# Substitutions in a minibinder against a DUF86 domain-containing protein

The target is a DUF86 domain-containing protein from the DPANN group.

Target sequence: MENRVGDKTKEIDSYLEELESFLPESLEAYKKQLDKKAACERYFEKIVEAVVDLAFLIIKKKKLKSPDNDKHAFEILENSNLLSHELSERLQDAKSMRNIIAHEYGEIDDEKVFHAVTEELIPDTKKFLGVVG

Starting binder: SRYYRLEEAAAILRGMDKSERLRLMRRVIFRLEKRGEAELVQIAKALYHELKKPGADPEAIFRERRAEIPPELGSLVVEEAQ

Computed backbone of the complex, before any changes:
Amino acid sequence: MENRVGDKTKEIDSYLEELESFLPESLEAYKKQLDKKAACERYFEKIVEAVVDLAFLIIKKKKLKSPDNDKHAFEILENSNLLSHELSERLQDAKSMRNIIAHEYGEIDDEKVFHAVTEELIPDTKKFLGVVG
Amino acid sequence: SRYYRLEEAAAILRGMDKSERLRLMRRVIFRLEKRGEAELVQIAKALYHELKKPGADPEAIFRERRAEIPPELGSLVVEEAQ
Repeated sequence: MENRVGDKTKEIDSYLEELESFLPESLEAYKKQLDKKAACERYFEKIVEAVVDLAFLIIKKKKLKSPDNDKHAFEILENSNLLSHELSERLQDAKSMRNIIAHEYGEIDDEKVFHAVTEELIPDTKKFLGVVG
Repeated sequence: SRYYRLEEAAAILRGMDKSERLRLMRRVIFRLEKRGEAELVQIAKALYHELKKPGADPEAIFRERRAEIPPELGSLVVEEAQ
């Protein structure tokens, strides 16, 4: 049986568990552990991409307007009362940060990435899964 | 009891799932690092690693280590949870 929304949700849950398993305990530890930095950046990308994929699957399933871009997908869910305004904006911010990480725009600020992972991506993604599951 | 703040902190952590506990402790460690509280940072890191273990019981951890944990660390945990 094909349950594309459910399968994507399980994929995201797995990424969250894996990310939490190797997260350093502090910014100081994060700055010193090159392998953990690379892993955190990679998982940020994987989780945001999977969250965007999930948003598109929900939009298709509910037969909503096709998004013009990834951030627009979150606005569509917000306008359909599936996301709060606050959660929609935070997920759009996560997409912006993912683009910065993926393209390595100049020097990547370790503090900003660590904060985005620990204080934004993880809790926001969990909240999104709770709302759409 | 003179351990009142530690008991309060432990109860708060018990009410959280593991991800929430570790997030709270990372925020505590961050504040302590910014303040230059090196000794408290080491204690908070030790607590973080204990809380990360499967089946961790925050109340047991804080009780067993209460002589090692300054009350001000308990107060900071409570403050960060608010």

All structures and changes in binding described here come from computation, not measurement.

## I29L/K45A

What does I29L/K45A do to the starting binder, the first reference?

Result: Predicted binding is weaker. Binder I29 in helix 2 and K45 in helix 3 both pack against target E25, and the mutant has no reliable pose. Reshaping one side chain or removing the other's positive charge could be responsible.

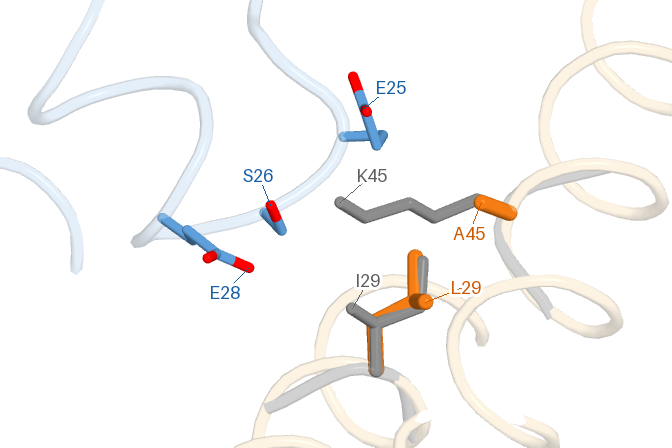
I29L/K45A is overlaid on the reference pose near target E25, S26 and E28, with old side chains gray, new ones orange and target residues blue. These views use one predicted model apiece and draw its polar contacts as dashes; the text follows the consensus of the predictions, so the two can differ.

## I43T/K52Q

How does I43T/K52Q, in helix 3, compare?

Result: This mutant is a better predicted binder and becomes the reference. Position 43 makes no steady target contact either way. Binder K52 hydrogen-bonds to the backbone of target S21, whereas Q52 bonds to those of E20, S21 and L23, plausibly because an amide both donates and accepts. Binder Y48 also gains packing on target P24, and H49 a hydrogen bond to E25. Neither substitution is tested alone.

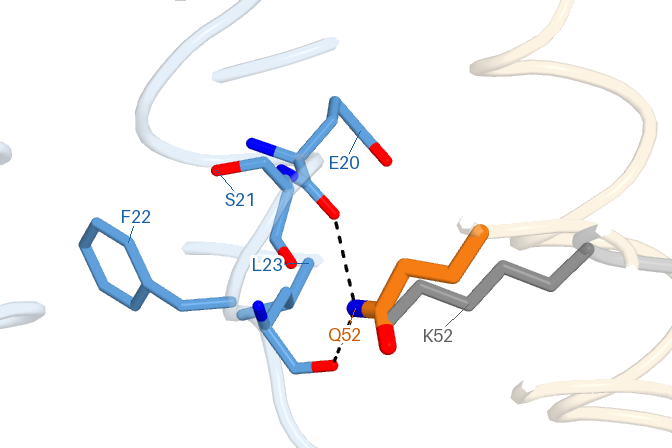
K52Q is shown with target E20, S21, F22 and L23.

## Y48M

What follows from Y48M in helix 3?

Result: It is predicted to impair binding greatly. Binder Y48 lies against target P24 and E25 and hydrogen-bonds to the L23 backbone. Methionine offers neither ring nor hydroxyl, which may be why no convincing pose emerges.

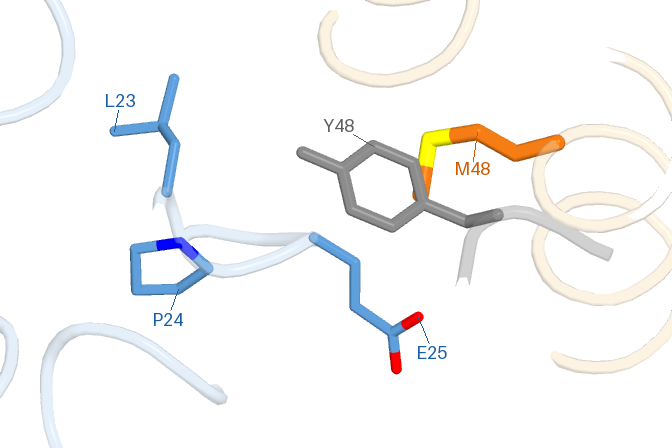
Y48M is shown with target L23, P24 and E25.

## R23A

How does R23A in helix 2 fare?

Result: It is computed to be highly unfavorable. Binder R23 forms a salt bridge with target E119. Alanine lacks the charge and reach for this, a likely reason the mutant's placement becomes uncertain.

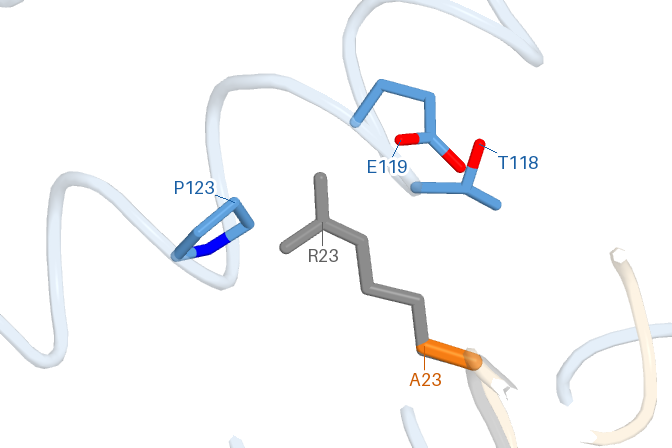
R23A is overlaid on the reference pose near target T118, E119 and P123.

## S19V

What happens with S19V in helix 2?

Result: It is predicted to improve binding and is carried forward. Binder S19 hydrogen-bonds to target E20 and touches K126, while V19 packs against L16, E20 and K126. A compact nonpolar group seems to suit the leucine and the carbon stretches of these charged residues. That apparently outweighs losing the serine's hydrogen bond and the one from binder Q52 to target S21.

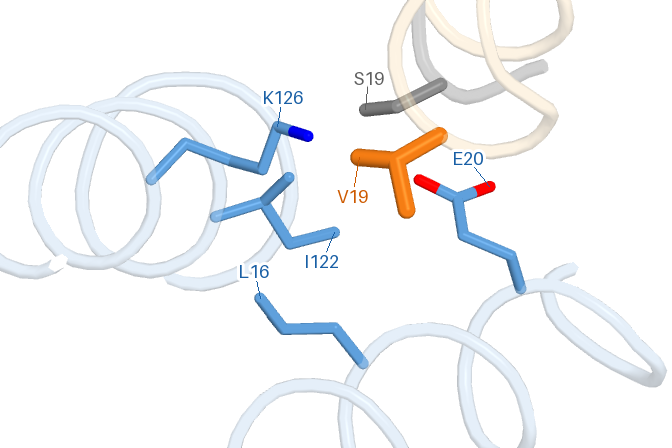
S19V is shown with target L16, E20, I122 and K126.

## R5S/K45A

What is the effect of R5S/K45A?

Result: Predicted binding is stronger, making this the new reference. Binder position 5, in a loop, has no steady target contact before or after, and A45 packs on target E25 as K45 does. The contacts do not explain the gain, but the lysine's charge appears dispensable. This casts suspicion on I29L in the first mutant, although the backgrounds differ.

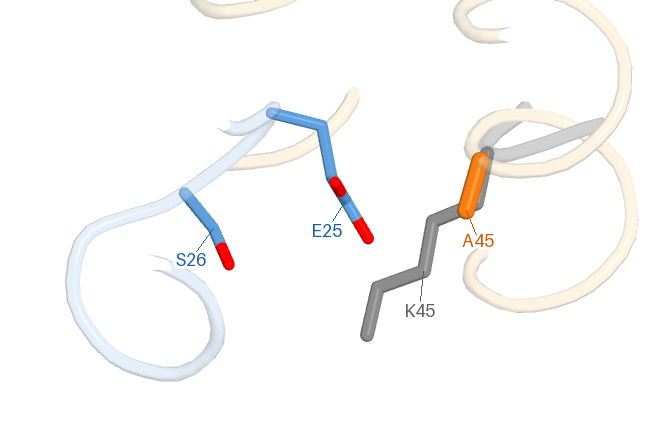
K45A is shown with target E25 and S26.

## F30Y/A46E

Does F30Y/A46E change anything?

Result: Predicted binding is essentially unchanged, and the reference stays. Binder positions 30 in helix 2 and 46 in helix 3 make no lasting target contact in either form, so the added hydroxyl and charge presumably have little to act on.

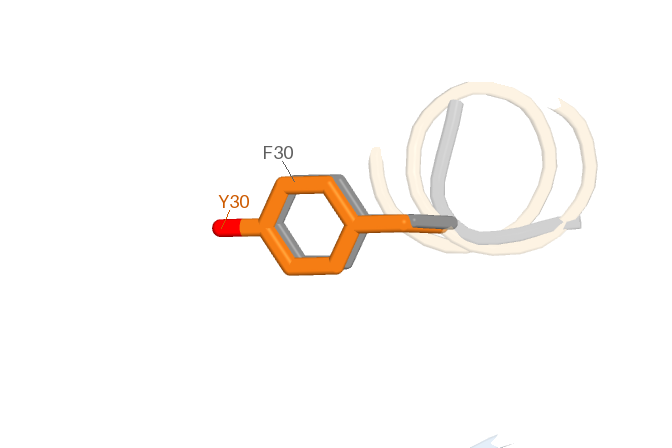
F30Y is shown, with no target residue close enough to draw.

## R2P/A44G

Where does R2P/A44G leave the binder?

Result: It is a much poorer predicted binder, without a dependable pose. Neither binder R2, in a loop, nor A44, in helix 3, steadily touches the target, so contacts offer no explanation. Proline restricts the backbone and glycine tends to loosen helices, so the effect may be indirect.

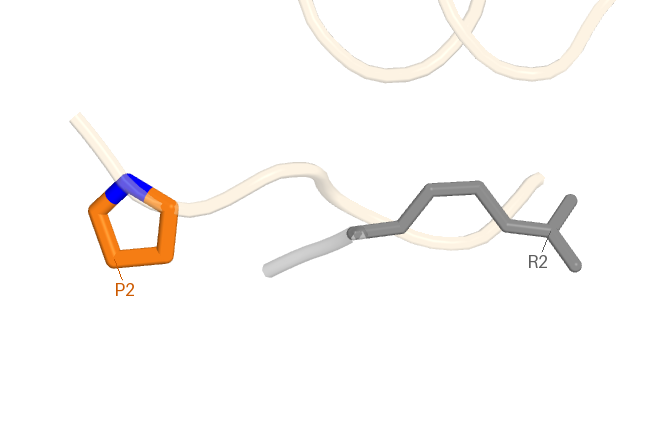
R2P is overlaid on the reference pose, with no target residue close enough to draw.

## V19Y/L22I

How does V19Y/L22I, in helix 2, perform?

Result: The pair is computed to be strongly unfavorable. In the reference, binder V19 packs on target L16, E20 and K126, and L22 on E20; the mutant finds no reliable pose. Tyrosine may be too bulky, or isoleucine's branch near the backbone may fit badly.

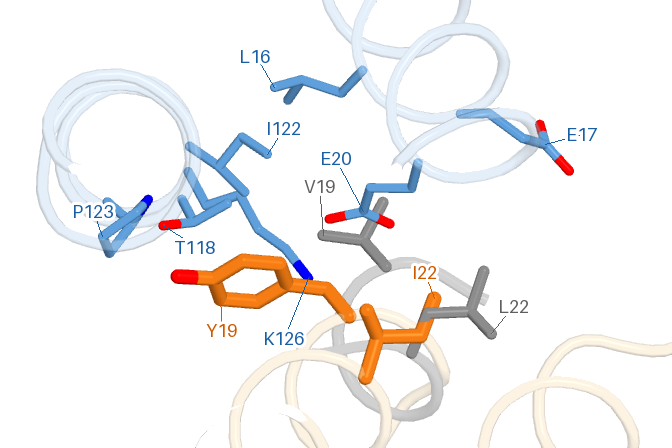
V19Y/L22I is shown with target residues including L16, E20 and K126.

## V19S/Q52K

What if V19S/Q52K restores two starting residues?

Result: Predicted binding is far weaker. Binder S19 regains its hydrogen bond to target E20 but gives up packing on L16. K52 bonds to the backbones of target S21 and L23, where Q52 reaches E20 and L23. Binder E33 newly touches target E28, a like charge. The outcome supports valine and glutamine together, without separating their contributions.

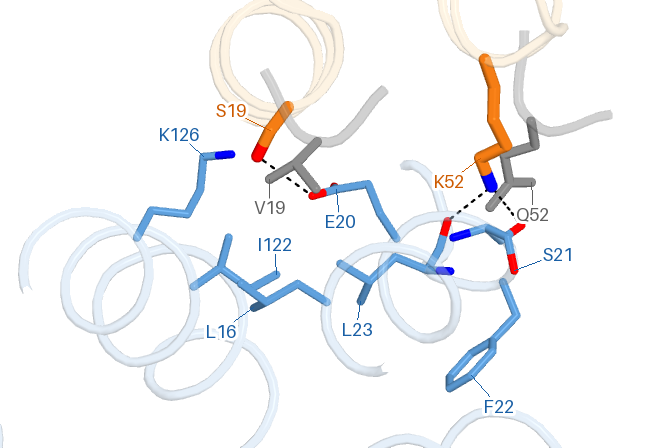
V19S/Q52K is shown with target residues including L16, E20, S21, L23 and K126.

## V19A/R23L

What comes of V19A/R23L in helix 2?

Result: It is predicted to impair binding severely, and no credible pose remains. Alanine offers less surface than binder V19 to target L16, E20 and K126. Binder R23 pairs with target E119 and rests on P123; leucine might pack but cannot form a salt bridge. This agrees with R23A, though V19A may contribute.

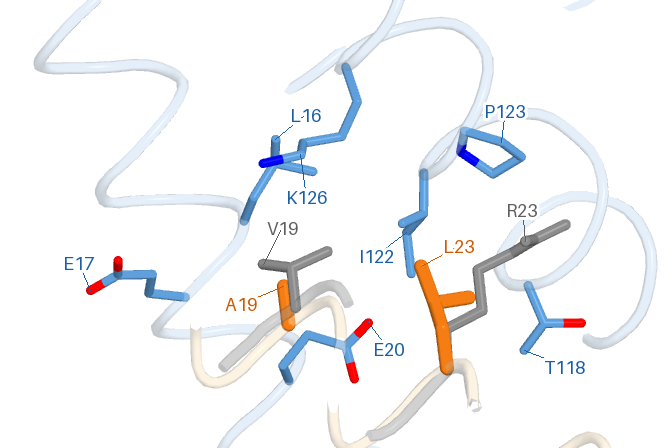
V19A/R23L is overlaid on the reference pose near target residues including L16, E20, P123 and K126.

## Y48L/Q52K

How does helix 3 respond to Y48L/Q52K?

Result: The mutant is a far poorer predicted binder, with no settled placement. In the reference, binder Y48 and Q52 both hydrogen-bond to the target L23 backbone, and Q52 also to that of E20. Leucine, like methionine, lacks the ring and hydroxyl, suggesting again that hydrophobicity is not enough at 48. The lysine may add to the loss.

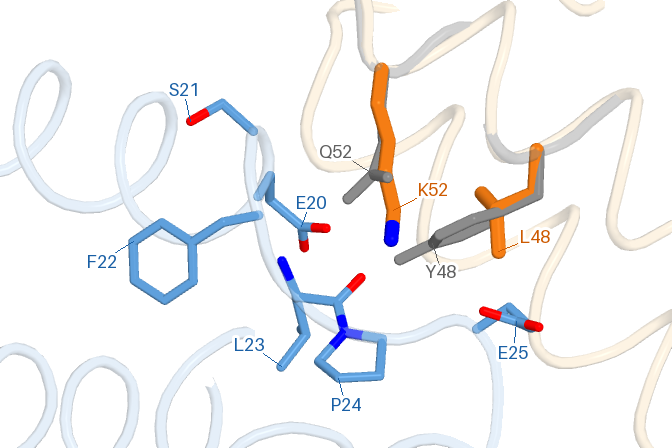
Y48L/Q52K is overlaid on the reference pose near target residues E20 through E25.

## E20M/E33L

What does E20M/E33L do in helix 2?

Result: It is computed to be very unfavorable and leaves the pose in doubt. Binder E20 only grazes target K126, and binder E33 only brushes target S26. Such faint contacts do not account for the loss, though replacing two charges with nonpolar groups could affect the binder itself.

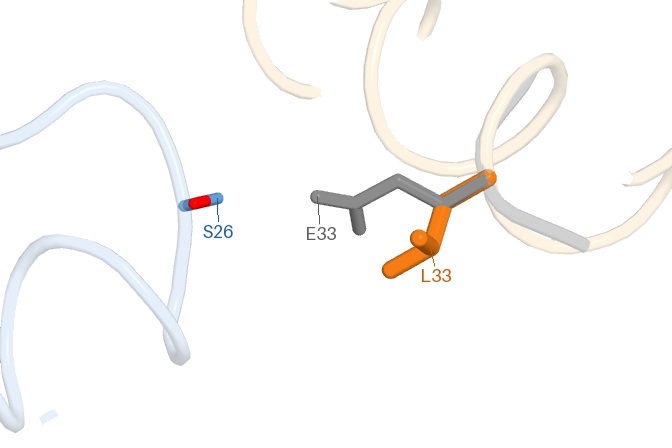
E33L is overlaid on the reference pose near target S26.

## D17E/H49R

How does D17E/H49R turn out?

Result: Predicted binding is much weaker. In helix 3, binder R49 upgrades the histidine's hydrogen bond with target E25 to a salt bridge. However, binder loop residue D17 has a salt bridge to target K126 that the longer E17 fails to keep. Binder V19, R23 and R26 also lose packing on target L16, P123 and L23, respectively. One new charge pair apparently cannot offset these losses.

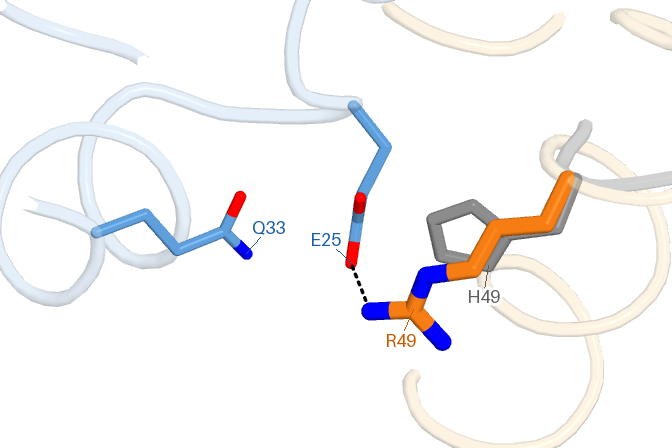
H49R is shown with target E25 and Q33.

## E50A

What is the outcome of E50A in helix 3?

Result: It is predicted to impair binding substantially. Neither E50 nor A50 of the binder makes a steady target contact, yet the mutant adopts a different pose. Direct contacts leave this unexplained; the glutamate may help maintain the binder's shape or charge balance.

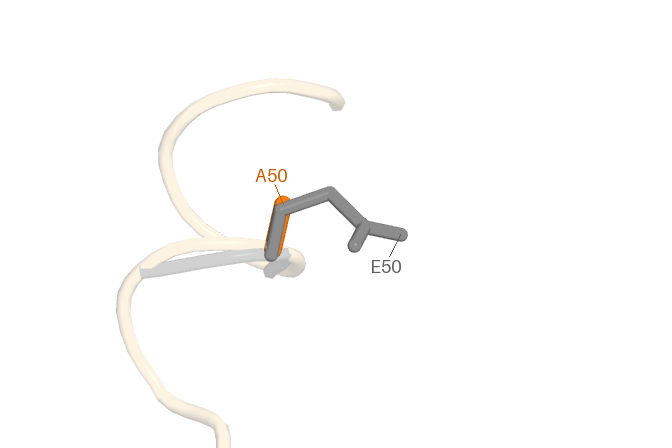
E50A is shown with the reference binder overlaid on the new pose and no target residue close enough to draw.

## L22K/I29N

How does L22K/I29N, in helix 2, compare?

Result: This mutant is a much poorer predicted binder and lacks a trustworthy pose. Binder L22 packs against target E20, and I29 against E25. Polar replacements might seem apt beside glutamates, but these positions may instead supply nonpolar cover for their carbon chains.

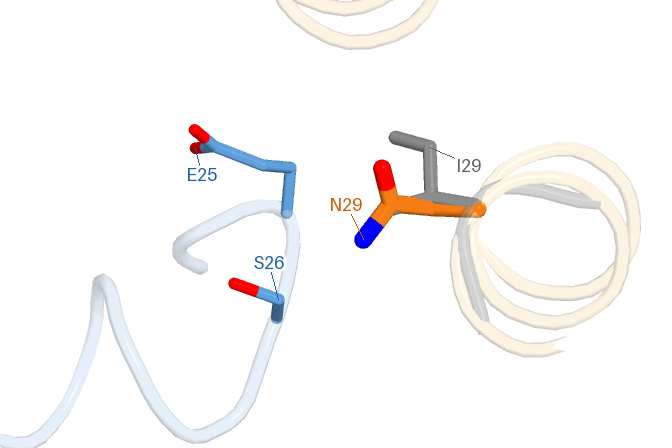
I29N is overlaid on the reference pose near target E25 and S26.

## R2P

What does R2P do alone?

Result: It is computed to be strongly unfavorable. Binder position 2 still has no steady target contact, but the pose shifts. Binder R23 and R27 lose their salt bridges to target E119, and H49 its hydrogen bond to E25. R2P could therefore explain the R2P/A44G outcome by itself, though how it acts is unclear.

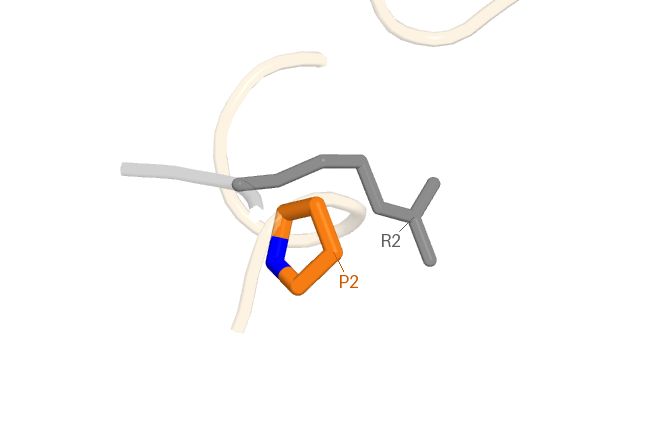
R2P is shown with the reference binder overlaid on the new pose and no target residue close enough to draw.

## The final design

The best design carries R5S/S19V/I43T/K45A/K52Q. It is a far better predicted binder than the start, and its interface is modelled with confidence.

Final binder: SRYYSLEEAAAILRGMDKVERLRLMRRVIFRLEKRGEAELVQTAAALYHELQKPGADPEAIFRERRAEIPPELGSLVVEEAQ

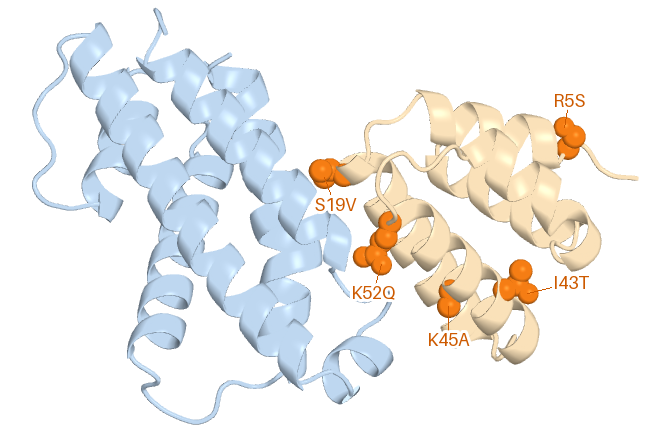
The final complex has the target in pale blue and the binder in pale orange, with side chains that differ from the start as orange spheres.

## What this target wants from a binder

The predictions favor charge pairs combined with close packing. Binder R23 and R27 pair with target E119, R26 with E20, and D17 with K126, although R26 and R27 are never varied. A compact nonpolar valine at binder position 19 suits target L16, E20 and K126, while binder L22 and I29 cover target E20 and E25.

Along target E20 to E25, the favored binder residues are Y48, with its ring and hydroxyl, Q52, with its backbone-binding amide, and H49 as a hydrogen-bond partner for E25. Alanine suffices at 45.

The predictions argue against removing the charge at binder position 23 or putting an aliphatic residue at 48. From paired substitutions, they also caution against resizing 19 or making 22 and 29 polar. Positions without target contacts need care too: F30Y/A46E is tolerated, but R2P and E50A each sharply weaken predicted binding.